# Maturing a nanobody against an NTF2 family protein, one substitution at a time

The target is a Nuclear transport factor 2 family protein from Nitrospirota; the sequence shown may be one domain of it. The binder is a nanobody of 116 residues. Every structure and every binding outcome here comes from a structure prediction model, and none was measured in a laboratory. Residues are numbered sequentially along each chain, so nanobody numbers may differ from standard antibody schemes.

Target sequence: MRERDVQAIGTRRGARVGWRTVFGIVAVAMMAQVSSAPAVVHVLPDMTVTRDSGTVTGGKAVRADPTLQEVLAAFDRAERALEKQDLSSLMQFYAPGYNYHGLHVEDVQRIWGEVFEHYRTLSSTHLFSEMKIVRAEDGLRVELTCTGGLYGADVQSGARITLDSWFQEVHYLVRDRQGWRFLGNRGDAPRSAPFSSSPHHPLF

Starting nanobody sequence: EVQLVESGGGLVQAGGSLRLSCAASGSISDIVYVGWYRQAPGKQRVVVASIFDNGVTGYSNSVKGRFTISRDNAKNTVYLQMNSLKPEDTAVYYCWLLLFSGEGYWGQGTQVTVSS

Folding the sequences together gives this model.
């Protein structure tokens, strides 16, 4: 009984003999239907995109927006790095100027390192409800309203828990030569940090 | 496939209360998120309350302190307790359910009308 059972999903012959010859043994191993990973990134049904030219709401037009597609790809890459616990790749999501209530890139890296030490099977959900595209003197910026959560399994107990969750929090992103980068969040600092080593959430 | 059935809407006087229910049935895998949305006449459908799989809740500023979202996992049912209702709460209320598979589902909606 091993993690390899998950990689055998759908690749076995249709003869899942486990229900006959090995039923007494492998029928219980029909747990091959592993839980799907949480939704990584999802555009909420009523999502809006706002530019200087106006606001578009919902439907295929919003989902086809080229800036939204680039931002979704950046979040998807960050989620892939999170799932692999690839700290170096995950840190590429953050802008060098990242600042959230005094947390900078090096603080975020330290906090993610602690998360990777204590939790496995990490994933997050990001439910986007609004994107504002703003042109600033230093380039294009995005304000992205997000509801979501960060999940993991405690390595000591095996218990799956929600490490953090947020409702309609605004993410700031900036575009540079390497793509869309996370710059910080709007709002007050959390009164209690879920990671206990910092007074602030270094959230996605 | 998942089916959502909303209930509990109706006509109520300002200051009154209603409790909406959203019951999910069918091939339900793990639920990550349930949101209550509302759509007033001529307006966009917007979220008013949400609940995550661990029970953590969120509310829009317009309803915070008046509405309470809750979940009964044994019944796959989510509730929206609406207190101190105002005429501006008049809308069709929808639940939206997101599974960990990434699949999302809408209910058909239930009308709430608050008379002054």
């Amino acid at each position: 009984m091993r993690e390899r059972d998950v990689q055998a999903i759908g690749t076995r012959r249709g003869a899942r003999v486990g229900w006959r010859t090995v039923f007494g043994i492998v029928a219980v191993a029909m747990m091959a239907q592993v839980s799907s990973a949480p939704a990584v990134v999802h555009v909420l049904p009523d999502m809006t995109v706002t530019r200087d030219s106006g606001t578009v709401t919902g439907g295929k037009a919003v989902r086809a927006d080229p800036t939204l597609q680039e931002v979704l790809a950046a979040f998807d890459r960050a989620e892939r790095a999170l799932e692999k616990q690839d700290l170096s790749s995950l840190m590429q999501f953050y802008a060098p100027g990242y600042n959230y209530h005094g947390l900078h890139v090096e603080d975020v890296q330290r906090i993610w390192g602690e998360v990777f030490e204590h939790y496995r099977t990490l994933s997050s959900t990001h439910l986007f409800s609004e994107m504002k595209i703003v042109r600033a003197e230093d380039g294009l910026r995005v304000e992205l309203t997000c509801t979501g959560g960060l999940y993991g399994a405690d390595v000591q107990s095996g218990a799956r828990i929600t490490l953090d969750s947020w409702f309609q929090e605004v993410h700031y992103l900036v575009r540079d030569r390497q793509g869309w980068r996370f710059l910080g969040n709007r709002g007050d600092a959390p009164r209690s940090a879920p990671f206990s080593s910092s007074p602030h959430h270094p959230l996605f | 496939e998942v089916q959502l059935v909303e209930s509990g809407g109706g006509l109520v006087q300002a200051g009154g209360s209603l409790r909406l229910s959203c019951a999910a049935s069918g091939s339900i895998s793990d639920i990550v998120y349930v949101g209550w949305y509302r759509q007033a006449p001529g307006k966009q459908r917007v979220v008013v309350a949400s609940i995550f799989d661990n029970g953590v809740t969120g509310y829009s500023n317009s309803v915070k302190g008046r509405f309470t979202i809750s979940r009964d996992n044994a019944k796959n049912t989510v509730y929206l307790q609406m207190n101190s209702l105002k005429p501006e709460d008049t809308a069709v209320y929808y639940c939206w359910l997101l599974l960990f598979s990434g699949e999302g589902y809408w209910g058909q909606g239930t009308q709430v009308t608050v008379s002054s």

In the starting model, all three CDR loops and part of the framework face the target. From CDR1, Y33 rests against target L127 and T147. In CDR2, S50 meets target F167, F52 covers T147 and G148, and N54 hydrogen-bonds to T162. CDR3 supplies three large side chains: W96 sits against target H42, L44 and P45, L98 against H42 and L127, and F100 against P38. Framework residues Y37 and W106 flank this patch, touching target D46 and P45 respectively.

In each round, one substitution is made in the incumbent, the best design so far. A variant replaces the incumbent only if it ranks higher. Before reading on from each substitution, try guessing its outcome.

1. The first round tests D53->T in CDR2. It ranks lower than the starting design, which remains the incumbent. D53 is a charged residue at the edge of the interface, making only slight contact with target Y151. With T53 the model settles on no confident placement, so there are no dependable new contacts to compare. The swap removes a negative charge and shortens the side chain, but the contacts don't show why that should matter so much.

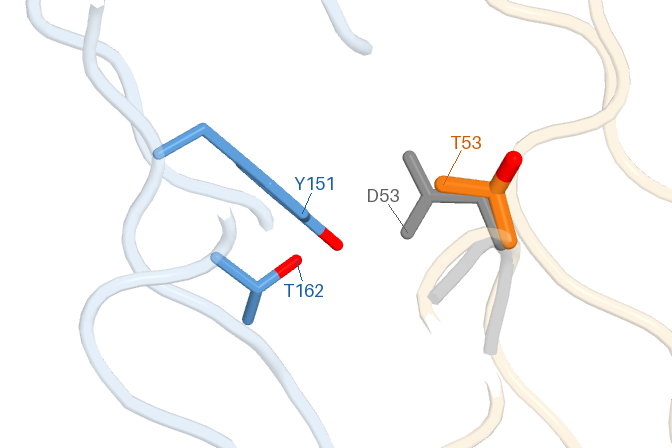
Close-up of D53->T near target residues Y151 and T162, with the old side chain in gray, the new one in orange and the target's residues in blue. The close-ups each come from a single predicted structure, whose polar contacts are dashed; some don't hold up in repeat predictions, and the text doesn't count them.

2. Next comes G102->A in CDR3, still on the starting design. The model predicts this substitution to be deleterious, and the incumbent stays. G102 lies lightly against target A39 and H42. In the variant, the backbone of A102 forms a hydrogen bond to H42, yet the binder also shifts in its pose. The added methyl group may crowd a tight spot, which would make the new bond a poor trade, though the contacts alone don't settle it.

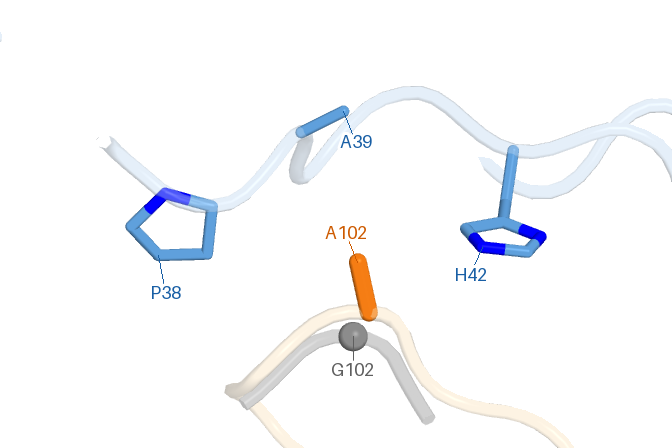
Close-up of G102->A near target residues P38, A39 and H42.

3. This round changes the middle of CDR2 with F52->L. The variant is more likely to bind, by the model, and becomes the incumbent. F52 lies across target T147 and G148; L52 keeps only the G148 contact, and the whole pose adjusts. Fewer contacts accompany a better ranking, so contact number is no guide here. A plausible reading is that leucine stays greasy while being less bulky than phenylalanine, letting the loop settle more comfortably.

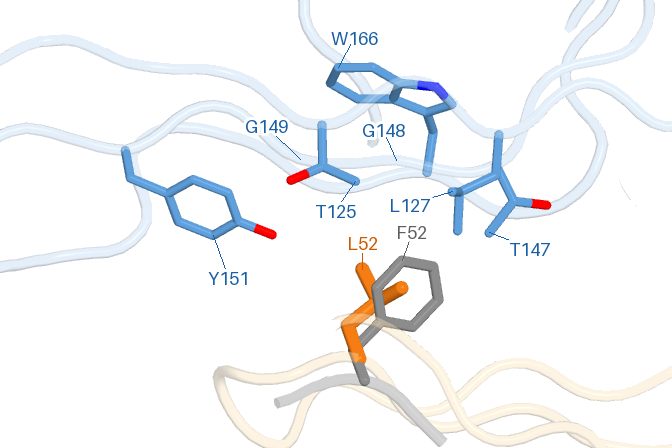
Close-up of F52->L near target residues T147, G148 and Y151.

4. The same position is then trimmed again, L52->V. The calculation disfavors it, so L52 is retained. V52 loses the packing on target G148 and merely grazes T147. The pose moves as well: neighboring D53 gains a hydrogen bond to Y151, while N54 loses its bond to T162. Valine is as nonpolar as leucine but shorter, so it probably reaches the surface less well.

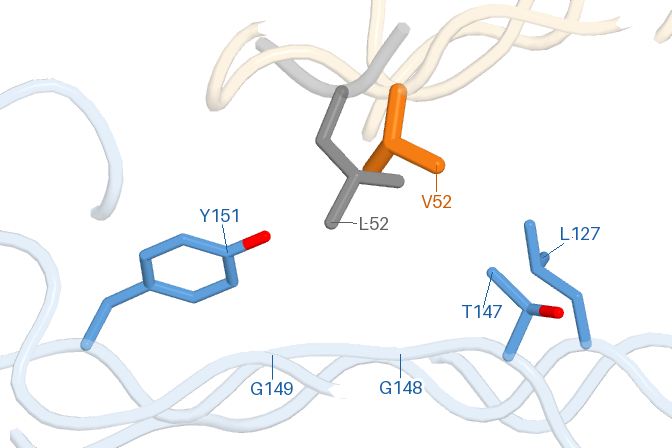
Close-up of L52->V near target residues T147, G148 and Y151.

5. Attention moves to CDR3 with F100->Q. This substitution is predicted to be beneficial, and the new incumbent carries both L52 and Q100. By this stage, F100 has little to do at the interface, with only a light touch on target H42. Q100 instead packs against P38 and its side chain hydrogen-bonds to the backbone of that same residue. Glutamine's polar end can likely satisfy an exposed backbone group in a way that a phenylalanine ring cannot.

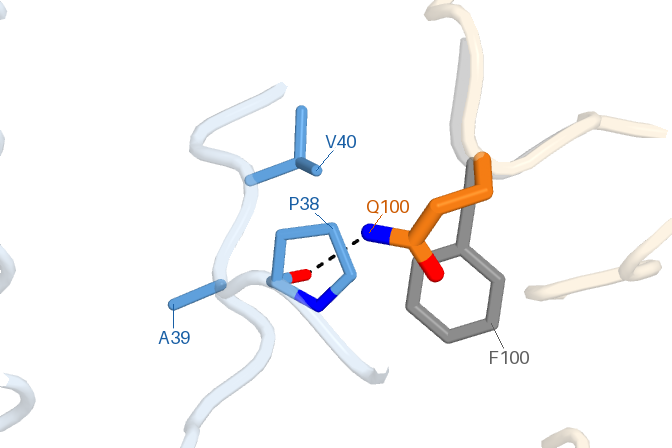
Close-up of F100->Q near target residues P38, A39 and V40.

6. G58->Y puts a large aromatic side chain at the end of CDR2. It ranks far lower, and the incumbent is unchanged. G58 barely reaches target F167, whereas Y58 packs firmly on F167 and Q168, and L52 picks up contact with T147. Against those gains, N54 loses its hydrogen bond to T162 and V56 its packing on S165. The likely lesson is one of size: the bulky ring wins its own contacts at its neighbors' expense.

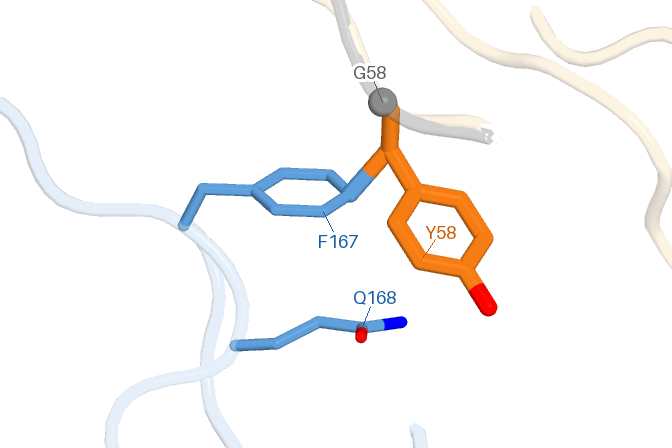
Close-up of G58->Y near target residues F167 and Q168.

7. Two positions earlier in the loop, V56->A makes a side chain smaller. The model ranks it higher, so A56 joins L52 and Q100 in the incumbent. V56 packs against target S165; A56 only brushes it, and the pose shifts. As with F52->L, a better prediction comes with less local contact. Perhaps the smaller side chain relieves crowding beside polar S165, but this is a guess, since no listed contact is gained.

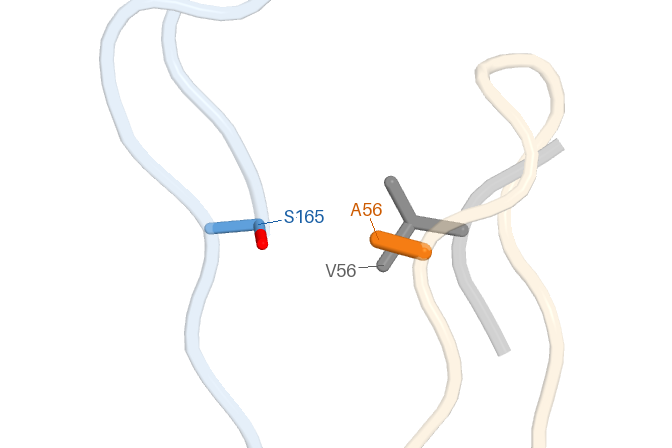
Close-up of V56->A near target residue S165.

8. Position 58 returns, this time as G58->P. The variant is much less likely to bind, by the model, and G58 stays. P58 does pack on target F167, and framework residue V47 gains packing and a backbone hydrogen bond at D46. However, L52 trades G148 for T147, and N54 loses both its packing on Y151 and its hydrogen bond to T162. Proline is rigid where glycine is flexible, which may force the loop away from its preferred shape.

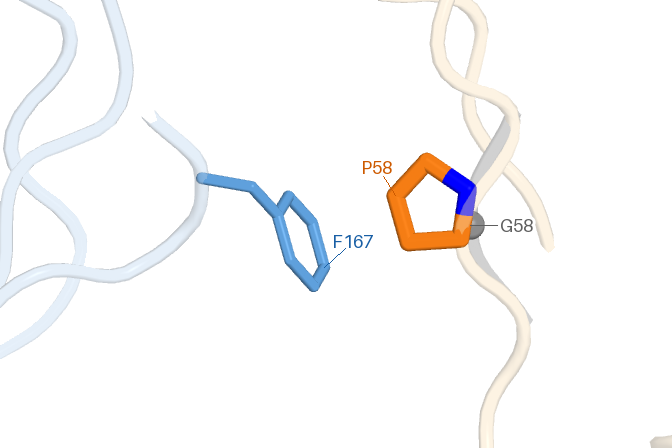
Close-up of G58->P near target residue F167.

9. CDR3 is revisited with G102->D, which adds a negative charge. The prediction is essentially neutral, and without a gain in rank the incumbent is kept. D102 forms a hydrogen bond with target H42, packs against it, and makes a salt bridge with R63. Meanwhile, the Q100 side chain switches its hydrogen bond from the backbone of P38 to that of A39. The attraction between opposite charges is real chemistry, but here it may be offset by the disturbance next door.

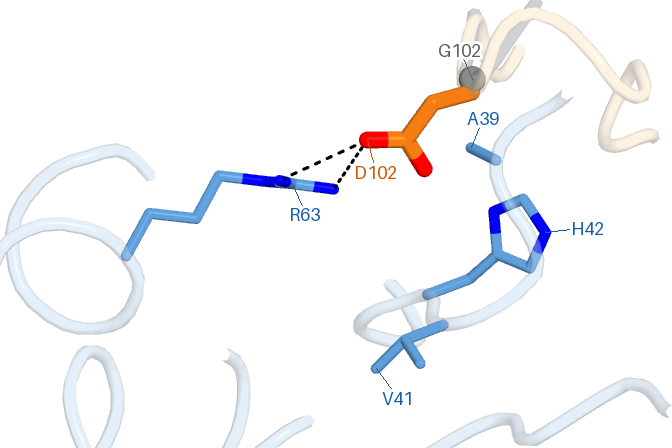
Close-up of G102->D near target residues A39, H42 and R63.

10. A smaller polar option follows at the same site, G102->S. It too ranks about level with the incumbent, which therefore stays in place. S102 gains a hydrogen bond to target H42, but the pose shifts and Q100 gives up its bond to the P38 backbone. One polar contact appears to be exchanged for another, which would fit a result with no clear change.

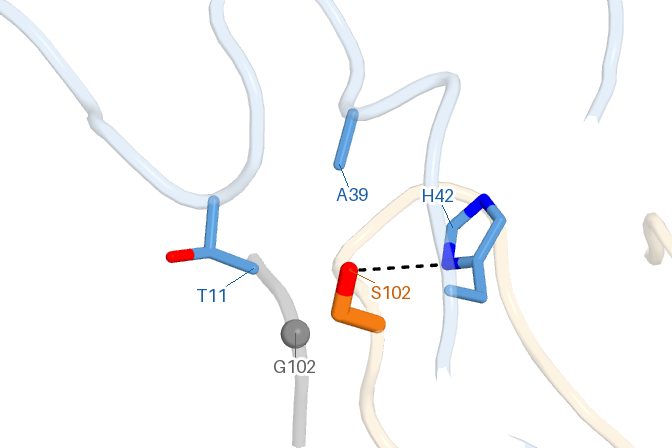
Close-up of G102->S near target residues A39 and H42.

11. Y33->F, in CDR1, removes a single hydroxyl group. The model judges it deleterious, and Y33 is kept. Both side chains pack on target L44 and L127, so the direct contacts look the same. The difference shows up elsewhere: the pose shifts and Q100 loses its hydrogen bond to the P38 backbone. The hydroxyl may help hold the binder in its preferred placement, although no hydrogen bond from Y33 to the target is seen.

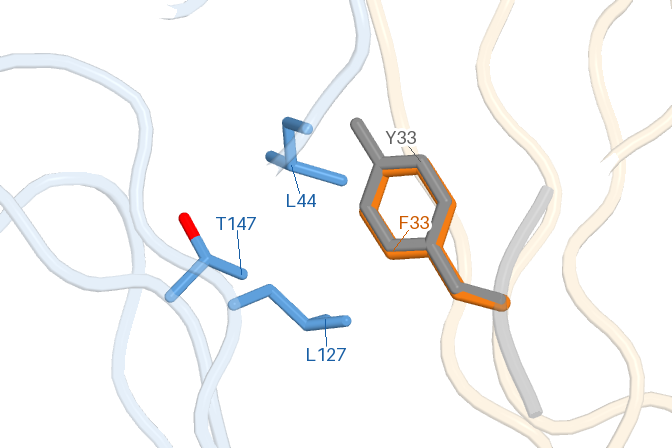
Close-up of Y33->F near target residues L44, L127 and T147.

12. Position 52 now receives a polar side chain, L52->N. This variant falls far below the incumbent in rank, and L52 remains. N52 gives up packing on target G148 for a hydrogen bond to Y151. The pose also shifts, and the bond from Q100 to the P38 backbone disappears. A nonpolar side chain seems to suit this spot better than a polar one, even when the polar one finds a partner.

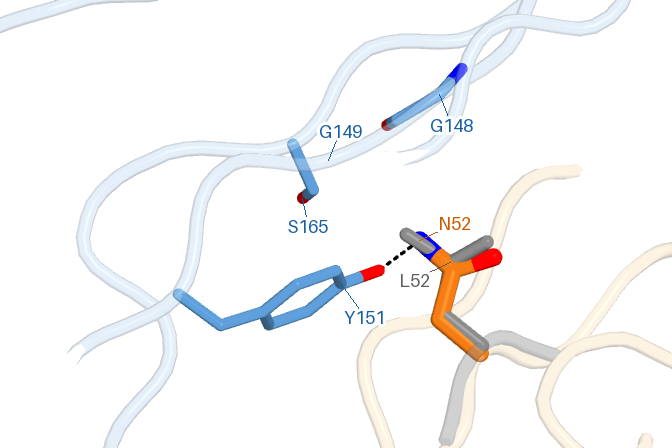
Close-up of L52->N near target residues G148, G149 and Y151.

13. Q100->W brings an aromatic residue back to position 100. It is disfavored by the calculation, and Q100 holds its place. The tryptophan turns to target T125, abandoning both the packing on P38 and the hydrogen bond to its backbone. Like phenylalanine before it, tryptophan cannot replace glutamine's polar side-chain group, which is probably why the larger surface doesn't compensate.

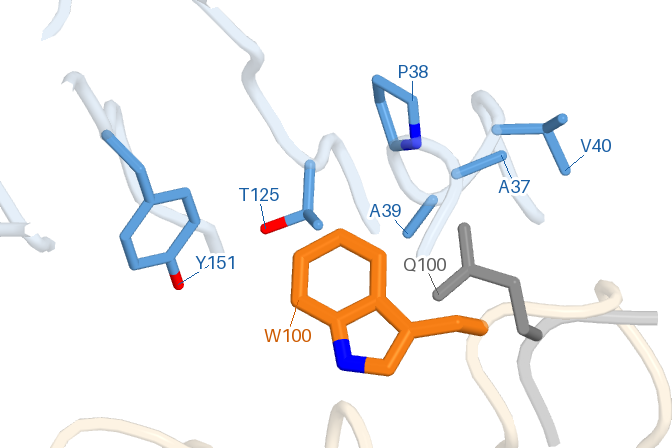
Close-up of Q100->W near target residues P38, A39 and T125.

14. In S50->M, a small polar CDR2 residue becomes a long, greasy one. The substituted design is less likely to bind, by the model, so S50 survives. S50 only skims target T147 and F167, while M50 packs on both. Yet the pose shifts and Q100 again loses its hydrogen bond to P38. The extra bulk may push the binder out of position, costing more than the new packing returns.

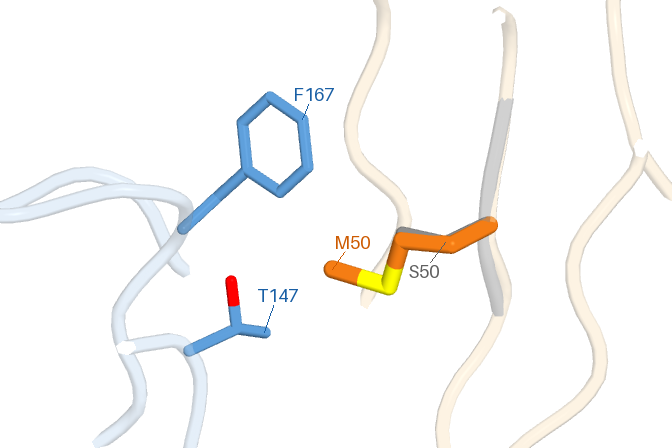
Close-up of S50->M near target residues T147 and F167.

15. W96->I cuts back one of the large CDR3 side chains. The predicted loss is large, and the incumbent keeps W96. The tryptophan packs on target L44 and P45; isoleucine retains P45 alone. As the pose moves, Y37 loses P45 and D46, while V47 gains packing on F167 and Q168. Isoleucine is nonpolar too, so the missing ingredient is probably tryptophan's broad aromatic surface.

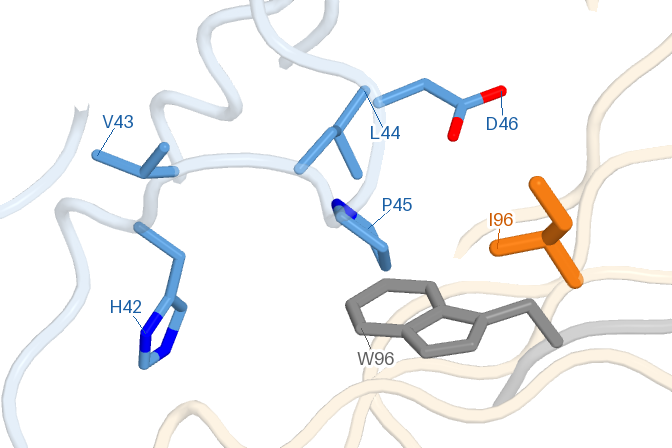
Close-up of W96->I near target residues L44, P45 and D46.

16. V32->L, in CDR1, lengthens a nonpolar side chain slightly. The model sees almost no difference, so the incumbent is left as it is. V32 packs on target V40, whereas L32 turns to T125, and the Q100 bond to the P38 backbone is lost. Since the two side chains are so alike in character, one modest contact may simply stand in for another.

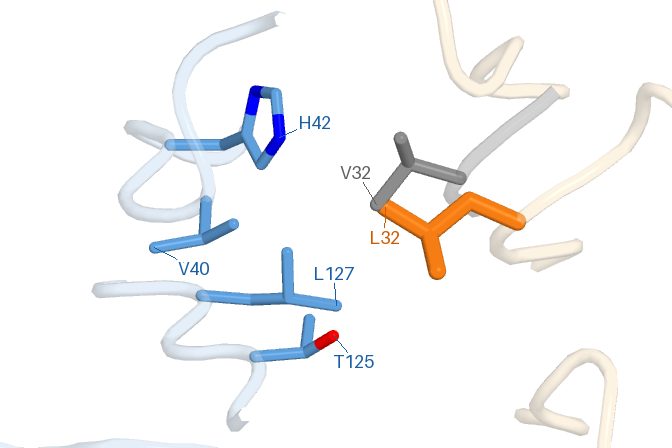
Close-up of V32->L near target residues V40, T125 and L127.

The overall best is the design with F52->L, F100->Q and V56->A, and it ranks far higher than the starting nanobody. Its computed interface is confident, though whether it truly binds is unknown.

Final nanobody sequence: EVQLVESGGGLVQAGGSLRLSCAASGSISDIVYVGWYRQAPGKQRVVVASILDNGATGYSNSVKGRFTISRDNAKNTVYLQMNSLKPEDTAVYYCWLLLQSGEGYWGQGTQVTVSS

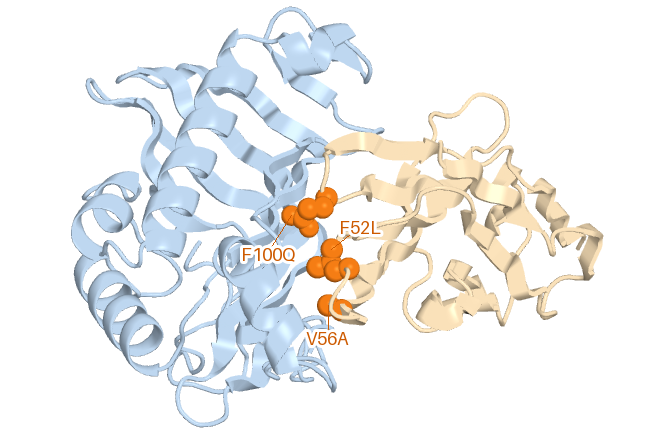
The whole final complex, with the target in pale blue, the binder in pale orange, and the side chains that differ from the start as orange spheres.

What does this target want from a binder? The predictions favor a broad aromatic side chain at position 96, against target L44 and P45, with Y37 and W106 alongside. Y33 is preferred over phenylalanine on L44 and L127. Position 100 calls for a polar side chain able to hydrogen-bond to the P38 backbone; both aromatic residues tried there rank lower than glutamine.

CDR2 calls for restraint. Position 52 suits a medium-sized nonpolar residue: leucine outranks phenylalanine, valine and asparagine. Small residues are favored at 50, 56 and 58, and N54 is worth protecting for its contacts with Y151 and T162. D53 outranks threonine, for reasons that remain unclear. At 102, glycine, serine and aspartate are nearly interchangeable, while alanine ranks lower; at 32, valine and leucine come out about even.

Above all, avoid bulk that buys local contact by disturbing the rest of the interface. In these predictions, a new contact is worth only as much as the fit it leaves intact.